# Side-chain replacements in a minibinder against a sigma-B-controlled starvation protein

The target is the starvation-induced protein controlled by sigma-B, from Paenibacillaceae.

Target sequence: MAKVLEKDKELKEKASEKASSEKASSEKASKESSSSRSSSKSGQDSELLSLLNQQIANWAVLHMKIHQHHWYVKGPNFFPLHVKFQELYEEASLTLDELAERLLAVGGQPVSTSKEIARAATIEEHEPLETAEEMVRSLRDDYKQLIEETGEAMELAEEEKDEGTHDMLLELKTKLEKHVWMLNAHLGREVE

Starting binder, 63 residues: MDEIAKEYLKWRELYKIQYAMLEKMLKESGGKNAEELLYYMEESKKSMERFYELFKKYVKENQ

The two are predicted to dock like this:
Amino acid sequence: MAKVLEKDKELKEKASEKASSEKASSEKASKESSSSRSSSKSGQDSELLSLLNQQIANWAVLHMKIHQHHWYVKGPNFFPLHVKFQELYEEASLTLDELAERLLAVGGQPVSTSKEIARAATIEEHEPLETAEEMVRSLRDDYKQLIEETGEAMELAEEEKDEGTHDMLLELKTKLEKHVWMLNAHLGREVE
Amino acid sequence: MDEIAKEYLKWRELYKIQYAMLEKMLKESGGKNAEELLYYMEESKKSMERFYELFKKYVKENQ
């Protein structure tokens, strides 16, 4: 048991190093990107921008939660779950960045401090869970919540005729739906 | 749909790697902790089989 966990962490550290290197080289989009294409009616406080900021906060919280699962996972399926949790928190980091950059492109300002994130997020944190099954269920349920909230944001983007935001959110929603299916399959459940 | 198949293959490969690593640990341990290692190996095998059966069902229902 302990040796399997140790070996899996070694393999994952190498993958993490490559992902971190790529992320570290990306220069951040600073202060309200001058995405001046925002010829819209000064939608700085639009409901869409507010909901996108809520999602940015959610992905920041979920990024930490998936790290938590990655650190504490144990039991018979440790290795596949340890690897998948790393893949998914790396994906969460990219998703967070994509949402923040889109928000800047359409004239908003991303939340970017721990206090702002905690206040805006609807994803709930918890203490480390006891079992791998609980961790997988927690992640699945978090994804299901984000699927629903992403769908709400898509409706707002459609109403504002913001096709770029809508298409980005549709791609995200579809990806999360596939993750829910896979997590349910791991749990031994039919796709809901 | 192709994306679901790609994800299944990724998960299946991870289960296979775990099984092989546990098997190696059992051989190298000379039987130390054998009961726990055999349990984990059996659970990994069951997970691969369960995942495969669910994937086959998904494929049939989406043809």

All complexes described here are computed models, and the binding outcomes drawn from them are predictions, not measurements.

(1) The first candidate changes the binder's glutamine 18 to methionine in helix 1 and phenylalanine 51 to methionine in helix 2. It ranks lower than the start, which remains the working design. Gln18 originally hydrogen-bonds to the backbone of target Pro76, Phe78 and Phe79, while Phe51 rests against target Met182, Ala185 and His186. Methionine supplies neither an amide nor a ring, so either loss could matter, but the candidate has no reliable pose to confirm this.

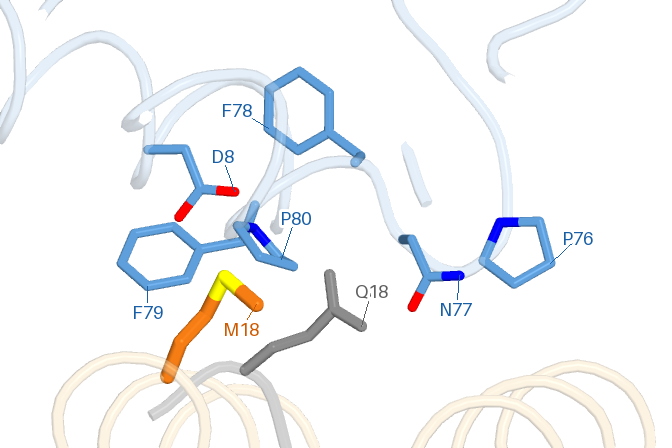
Glutamine 18 to methionine, overlaid on the earlier pose, with the old side chain gray, the new one orange and target residues, including Pro76 and Phe79, blue. Throughout, dashed lines are the polar contacts of just the one model drawn; the text follows the consensus of the predictions, so the two can differ.

(2) Changing isoleucine 17 to arginine, tyrosine 40 to phenylalanine and tyrosine 58 to leucine lowers the ranking. In the working design, Ile17 meets target Phe79, Tyr40 lies against target Gly75 and Pro76, and Tyr58 meets target Trp181. The new contacts are uncertain, though a charge at position 17 or a smaller side chain at 58 may weaken hydrophobic packing.

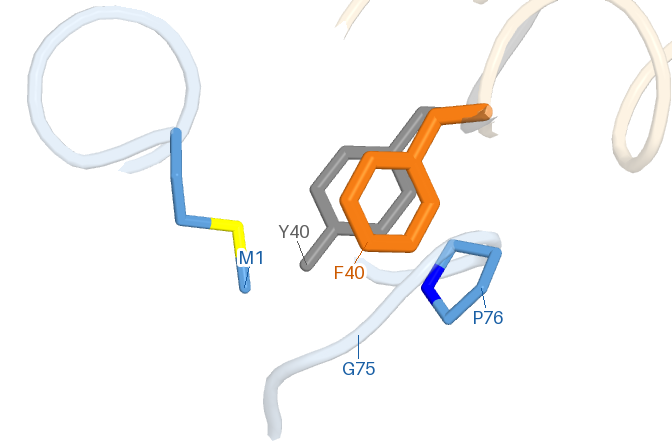
Tyrosine 40 to phenylalanine, overlaid on the earlier pose near target Gly75 and Pro76.

(3) With glutamate 7 to glutamine and glutamate 43 to lysine, the binder is less likely to bind, by the model. Glu7 in helix 1 forms a salt bridge with target Lys84, and Glu43 in helix 2 touches target Pro76. Neutral glutamine cannot keep the ion pair, a plausible cost, although the candidate's placement is unresolved and the charge reversal may also contribute.

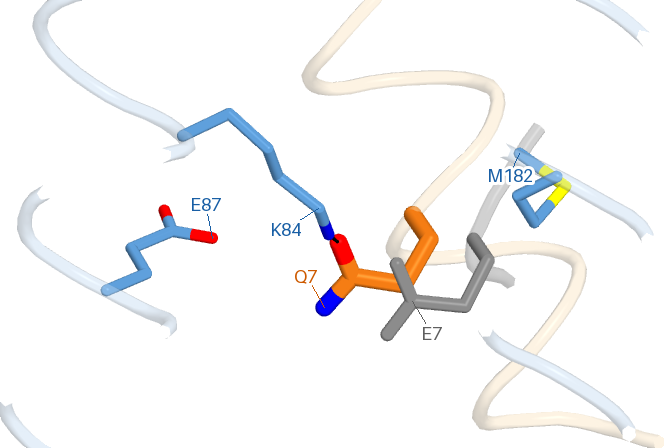
Glutamate 7 to glutamine beside target Lys84, Glu87 and Met182.

(4) A candidate combining tryptophan 11 to arginine, glutamate 43 to aspartate and phenylalanine 51 to valine ranks lower. From helix 1, Trp11 spans target Leu81, Lys84, Met182, Leu183 and His186. Arginine would bring charge into this largely nonpolar patch, and the other replacements shorten contacting side chains. No dependable complex emerges to separate these effects.

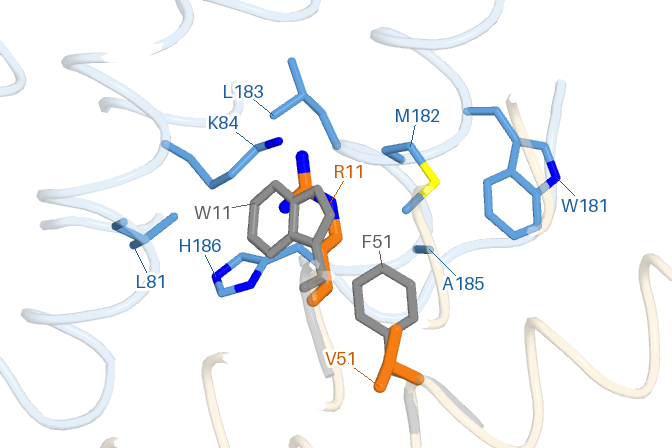
Tryptophan 11 to arginine and phenylalanine 51 to valine, overlaid on the earlier pose near target Leu81, Met182 and His186.

(5) Tryptophan 11 to serine is paired with tyrosine 40 to isoleucine, and the ranking falls. Serine is too small to cover the helical target surface that the indole occupies, while branched isoleucine may fit differently against the target loop at Gly75 and Pro76. Both explanations are inferences, since the model cannot place this binder with confidence.

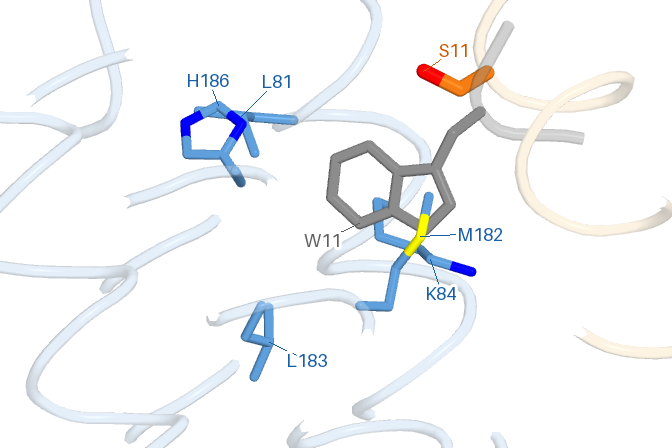
Tryptophan 11 to serine among target Leu81, Lys84, Met182 and His186.

(6) Two helix 1 replacements, glutamate 7 to aspartate and leucine 22 to isoleucine, make predicted binding less likely. Leu22 has no persistent target contact, whereas Glu7 reaches target Lys84 and Met182. Aspartate keeps the charge but is one carbon shorter, so reach may matter here, although the resulting geometry is uncertain.

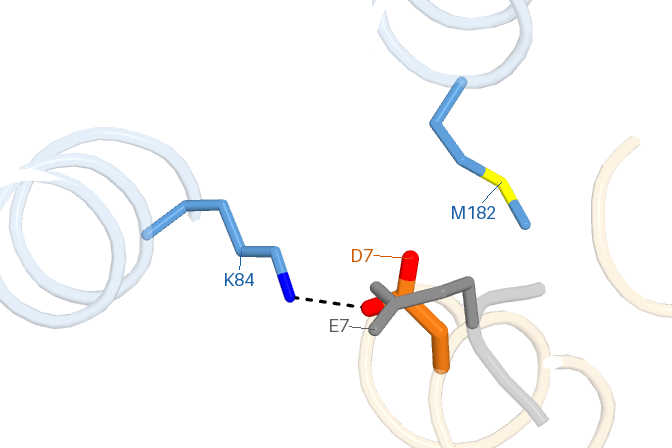
Glutamate 7 to aspartate beside target Lys84 and Met182.

(7) This candidate carries tryptophan 11 to valine, tyrosine 15 to histidine and arginine 50 to asparagine, and it ranks lower. Alongside the packing of Trp11, the working design holds target His186 through hydrogen bonds from Tyr15 and Arg50, the latter to its backbone. All three new side chains are smaller and may fall short of their partners, but no trustworthy pose is available.

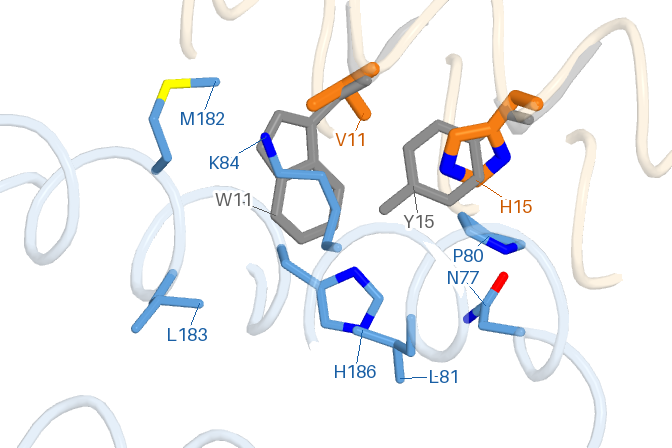
Tryptophan 11 to valine and tyrosine 15 to histidine, overlaid on the earlier pose near target Pro80, Met182 and His186.

(8) Helix 1 receives tyrosine 8 to tryptophan, tryptophan 11 to tyrosine and glutamine 18 to valine. The model rates binding as less likely and leaves the arrangement unsettled. Tyr8 only grazes target Met182 beforehand, so the more evident risks are the smaller ring at position 11 and valine's inability to make the side-chain hydrogen bonds of Gln18.

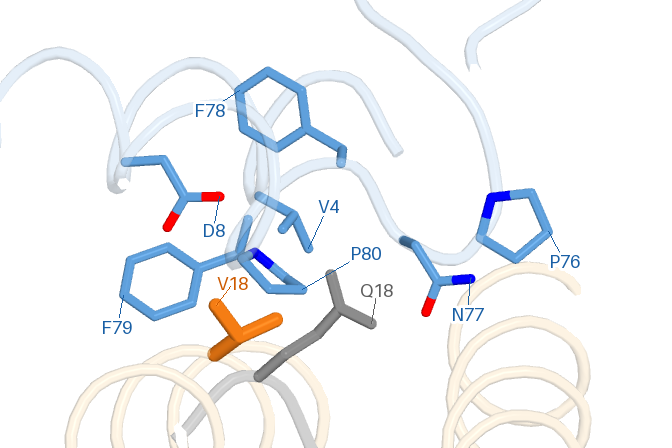
Glutamine 18 to valine, overlaid on the earlier pose near target Pro76, Phe78 and Phe79.

(9) In helix 2, arginine 50 to phenylalanine, phenylalanine 51 to tyrosine and leucine 54 to glutamine together rank lower. The original residues cover target Met182, Ala185, His186 and Gly188. Phenylalanine cannot reproduce arginine's hydrogen bond to the target backbone, and the other replacements add polarity at packing positions. Without a reliable pose, any of these could be responsible.

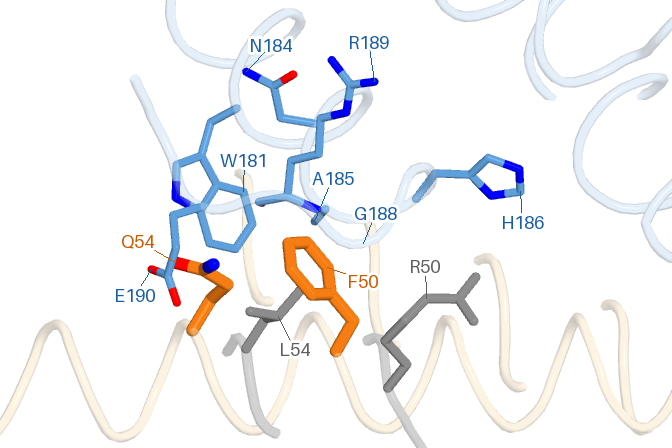
Arginine 50 to phenylalanine and leucine 54 to glutamine, overlaid on the earlier pose near target Ala185, His186 and Gly188.

(10) A candidate with isoleucine 4 to glutamine in helix 1, plus glutamate 36 to lysine and tyrosine 40 to methionine in helix 2, ranks much higher and becomes the working design. Gln4 keeps isoleucine's contact with target Trp181 but not with target Lys178. Position 36 gives up a marginal contact with target Met1, and Met40 only brushes target Gly75 and Pro76, where tyrosine packed. The binder also shifts: Tyr8 gains a hydrogen bond to target Trp181 and Arg50 gains one to the backbone of target Ala185. Meanwhile, Ser47 loses its hydrogen bond to target Asn77, Arg50 leaves target Gly188, and Phe51 leaves target Met182. The benefit may come from this reseating, but no single replacement can be credited.

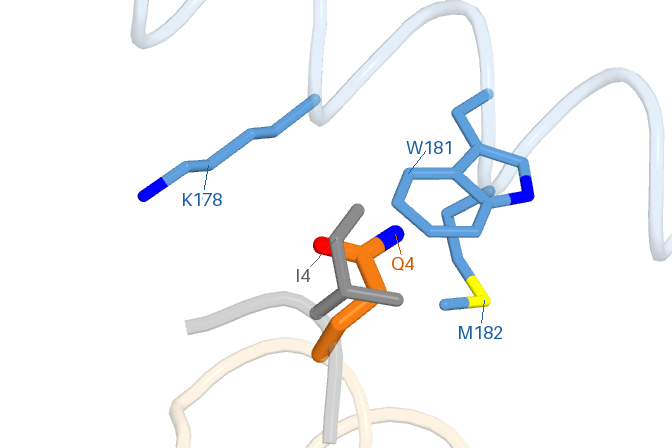
Isoleucine 4 to glutamine beside target Lys178, Trp181 and Met182.

(11) Lysine 46 to methionine and tyrosine 58 to arginine, both in helix 2, rank below the new working design. Position 46 makes no lasting target contact with either side chain. Tyr58 lies against target Trp181 whereas Arg58 finds no stable partner, which points to lost aromatic packing as the likelier cause.

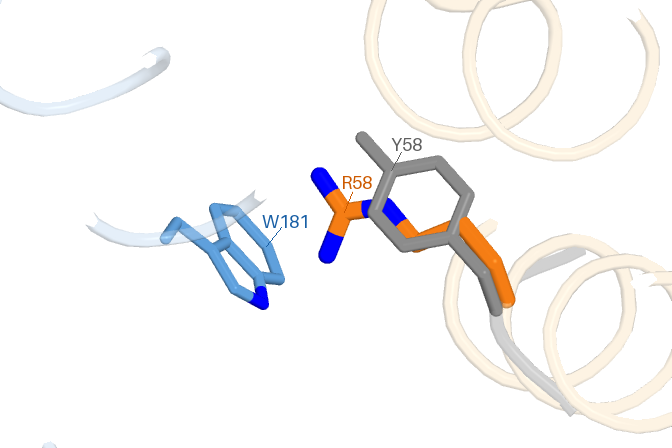
Tyrosine 58 to arginine near target Trp181, with the old binder overlaid on the new pose.

(12) Changing tyrosine 8 to methionine, leucine 14 to phenylalanine and serine 47 to aspartate makes binding much less likely, by the model. In the working design, Tyr8 engages target Trp181 and Met182, Leu14 fits against target Pro80 and Val83, and Ser47 skims target Asn77. Removing the tyrosine ring or crowding the leucine site could disturb helix 1, though the candidate cannot be placed reliably.

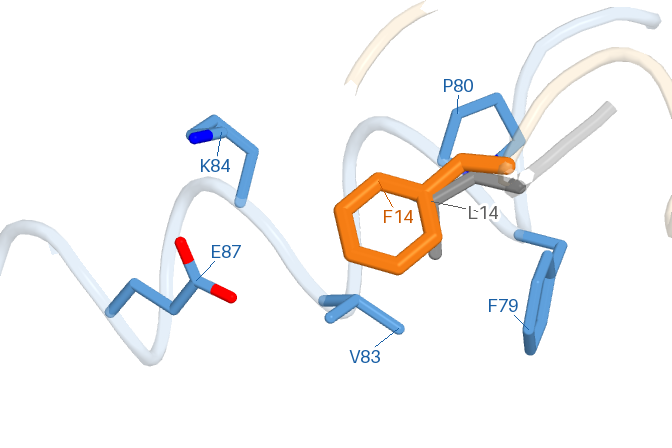
Leucine 14 to phenylalanine among target Phe79, Pro80 and Val83.

(13) Glutamine 4 to methionine and leucine 54 to methionine raise the ranking, and both enter the working design. Met4 retains contact with target Trp181 and adds target Lys178, plausibly because a flexible nonpolar chain suits both the indole and lysine's hydrocarbon stem. Met54, like leucine, only grazes target Ala185. The contacts thus point to position 4 without isolating it, and the gain comes despite loss of the hydrogen bond from Tyr8 to target Trp181.

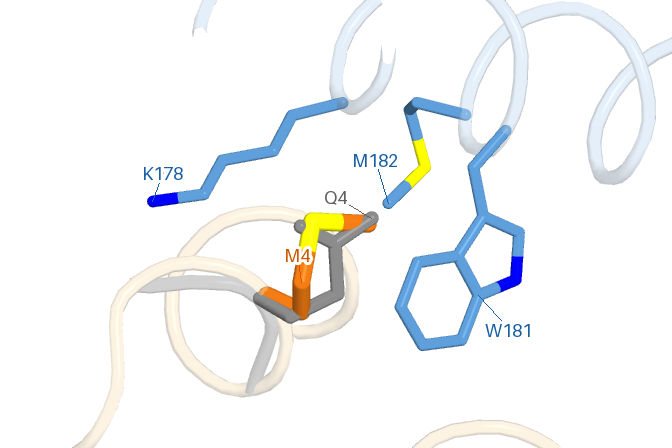
Glutamine 4 to methionine near target Lys178 and Trp181, with the old binder overlaid on the new pose.

(14) With methionine 4 to aspartate, tryptophan 11 to phenylalanine and methionine 21 to leucine, the candidate ranks much lower. Aspartate would put a short, charged group where Met4 packs, and phenylalanine offers less surface than Trp11. Leucine may also alter the contact between Met21 and target Phe79. The modeled complex is too uncertain to distinguish these possibilities.

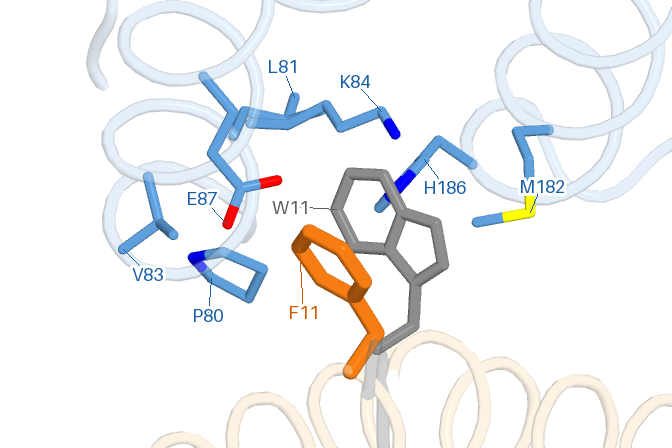
Tryptophan 11 to phenylalanine among target Pro80, Leu81, Lys84, Met182 and His186.

(15) Tryptophan 11 to serine, now paired with tyrosine 15 to methionine, leaves predicted binding far less likely. These neighbors on helix 1 both contact target Pro80 and His186, with Tyr15 hydrogen-bonding to target Asn77 and His186. Removing both rings probably hollows out the center of the interface, and the model finds no convincing pose.

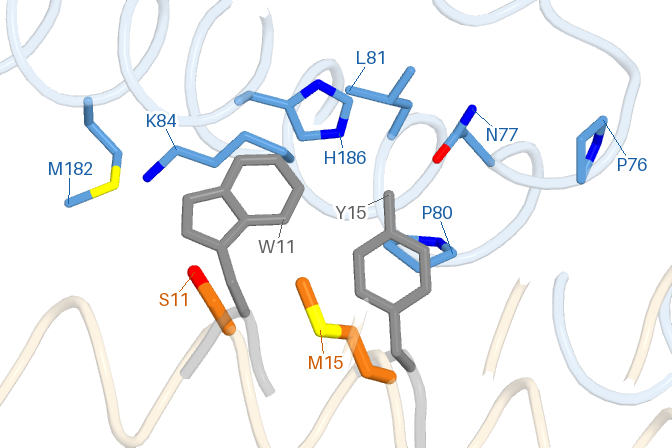
Tryptophan 11 to serine and tyrosine 15 to methionine, overlaid on the earlier pose near target Asn77, Pro80 and His186.

(16) Glutamate 7 to arginine with tyrosine 15 to phenylalanine lowers the ranking sharply. Arginine would face target Lys84 with a like charge in place of a salt bridge. Phenylalanine keeps the ring but lacks the hydroxyl that bonds to target Asn77 and His186. Either could explain the drop, and the new contacts remain undetermined.

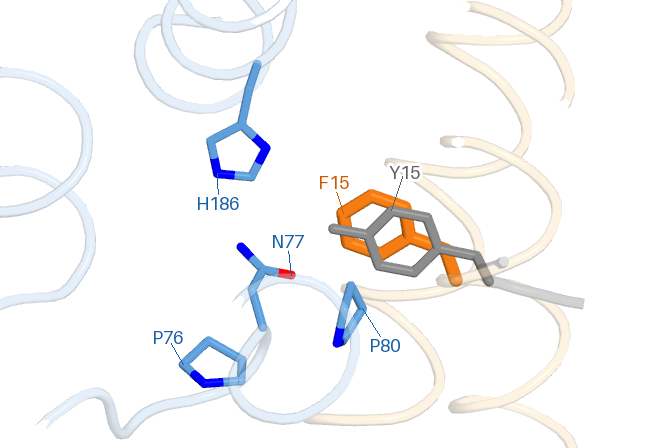
Tyrosine 15 to phenylalanine beside target Asn77, Pro80 and His186.

(17) The candidate bearing lysine 10 to arginine in helix 1 and leucine 37 to methionine in helix 2 ranks much lower. Arg10 preserves lysine's salt bridge to target Glu87, and position 37 has no steady partner before or after. The binder shifts, however, breaking the salt bridge from Glu3 to target Lys178 while settling Met54 against target Ala185. These modest differences do not readily explain so large a fall.

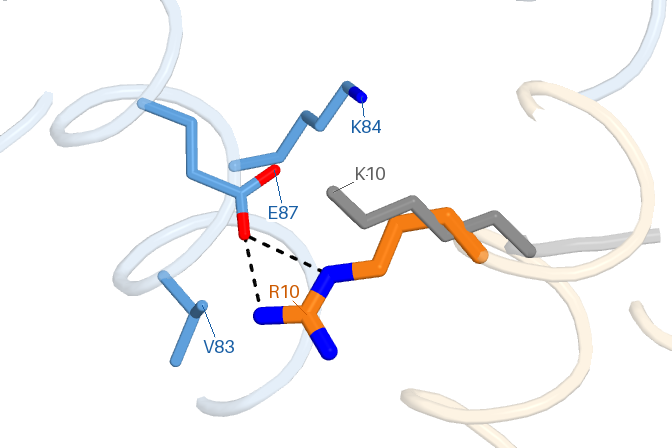
Lysine 10 to arginine near target Val83, Lys84 and Glu87, with the old binder overlaid on the new pose.

(18) After glutamate 3 to glutamine and glutamine 18 to tyrosine, the model finds binding much less likely. Gln3 still touches target Lys178 but forms no salt bridge. Tyr18 keeps the backbone hydrogen bond to target Pro76 and loses the one to target Phe79. The pose shifts, costing Glu7 its salt bridge with target Lys84 and Tyr15 its hydrogen bond to target Asn77. Trp11 trades target Pro80 for Leu183, and binder Leu14 and Phe51 gain packing, apparently too little to offset the polar losses.

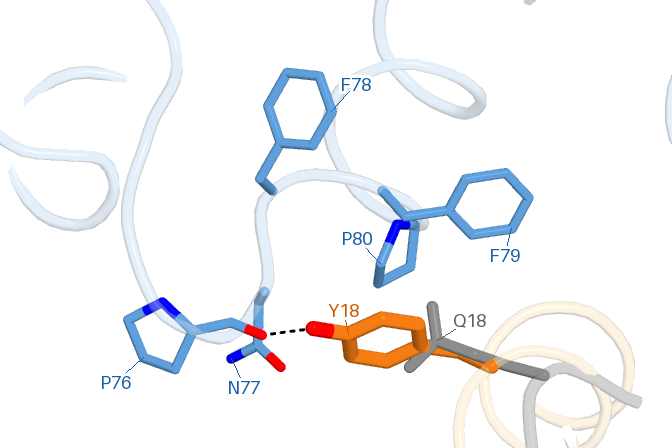
Glutamine 18 to tyrosine beside target Pro76, Phe79 and Pro80.

Candidate 13 is the best design overall and ranks much higher than the start. Its net replacements are isoleucine 4 to methionine, glutamate 36 to lysine, tyrosine 40 to methionine and leucine 54 to methionine, and its interface is predicted with confidence.

Final binder: MDEMAKEYLKWRELYKIQYAMLEKMLKESGGKNAEKLLYMMEESKKSMERFYEMFKKYVKENQ

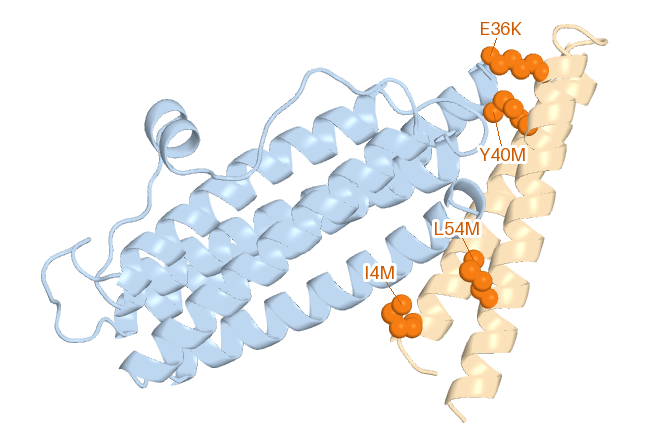
The whole final complex, with the target pale blue, the binder pale orange and side chains that differ from the start as orange spheres.

The predictions favor a binder whose first helix carries a hydrophobic center. Trp11 provides a broad ring against target Pro80, Leu81, Lys84, Met182 and His186. Aliphatic Leu14 covers target Pro80 and Val83, and binder Ile17 and Met21 meet target Phe79. Flexible, nonpolar Met4 and aromatic Tyr58 both contact target Trp181, while helix 2 also sets Tyr39, Met40 and Glu43 against target Pro76 and Phe51 against target His186.

Around this center, the predictions favor specific polar groups: the Gln18 amide for the backbone of target Pro76 and Phe79, the Tyr15 hydroxyl for target Asn77 and His186, and Arg50 for the backbone of target Ala185 and His186. Binder Glu3, Glu7 and Lys10 complement target Lys178, Lys84 and Glu87, respectively. The models disfavor shrinking Trp11, placing charge at the binder's hydrophobic packing positions, and removing these hydrogen bonds or salt bridges, and even conservative replacements can accompany a large fall. Because every candidate changes several residues, these preferences are better supported as a pattern than at any one position.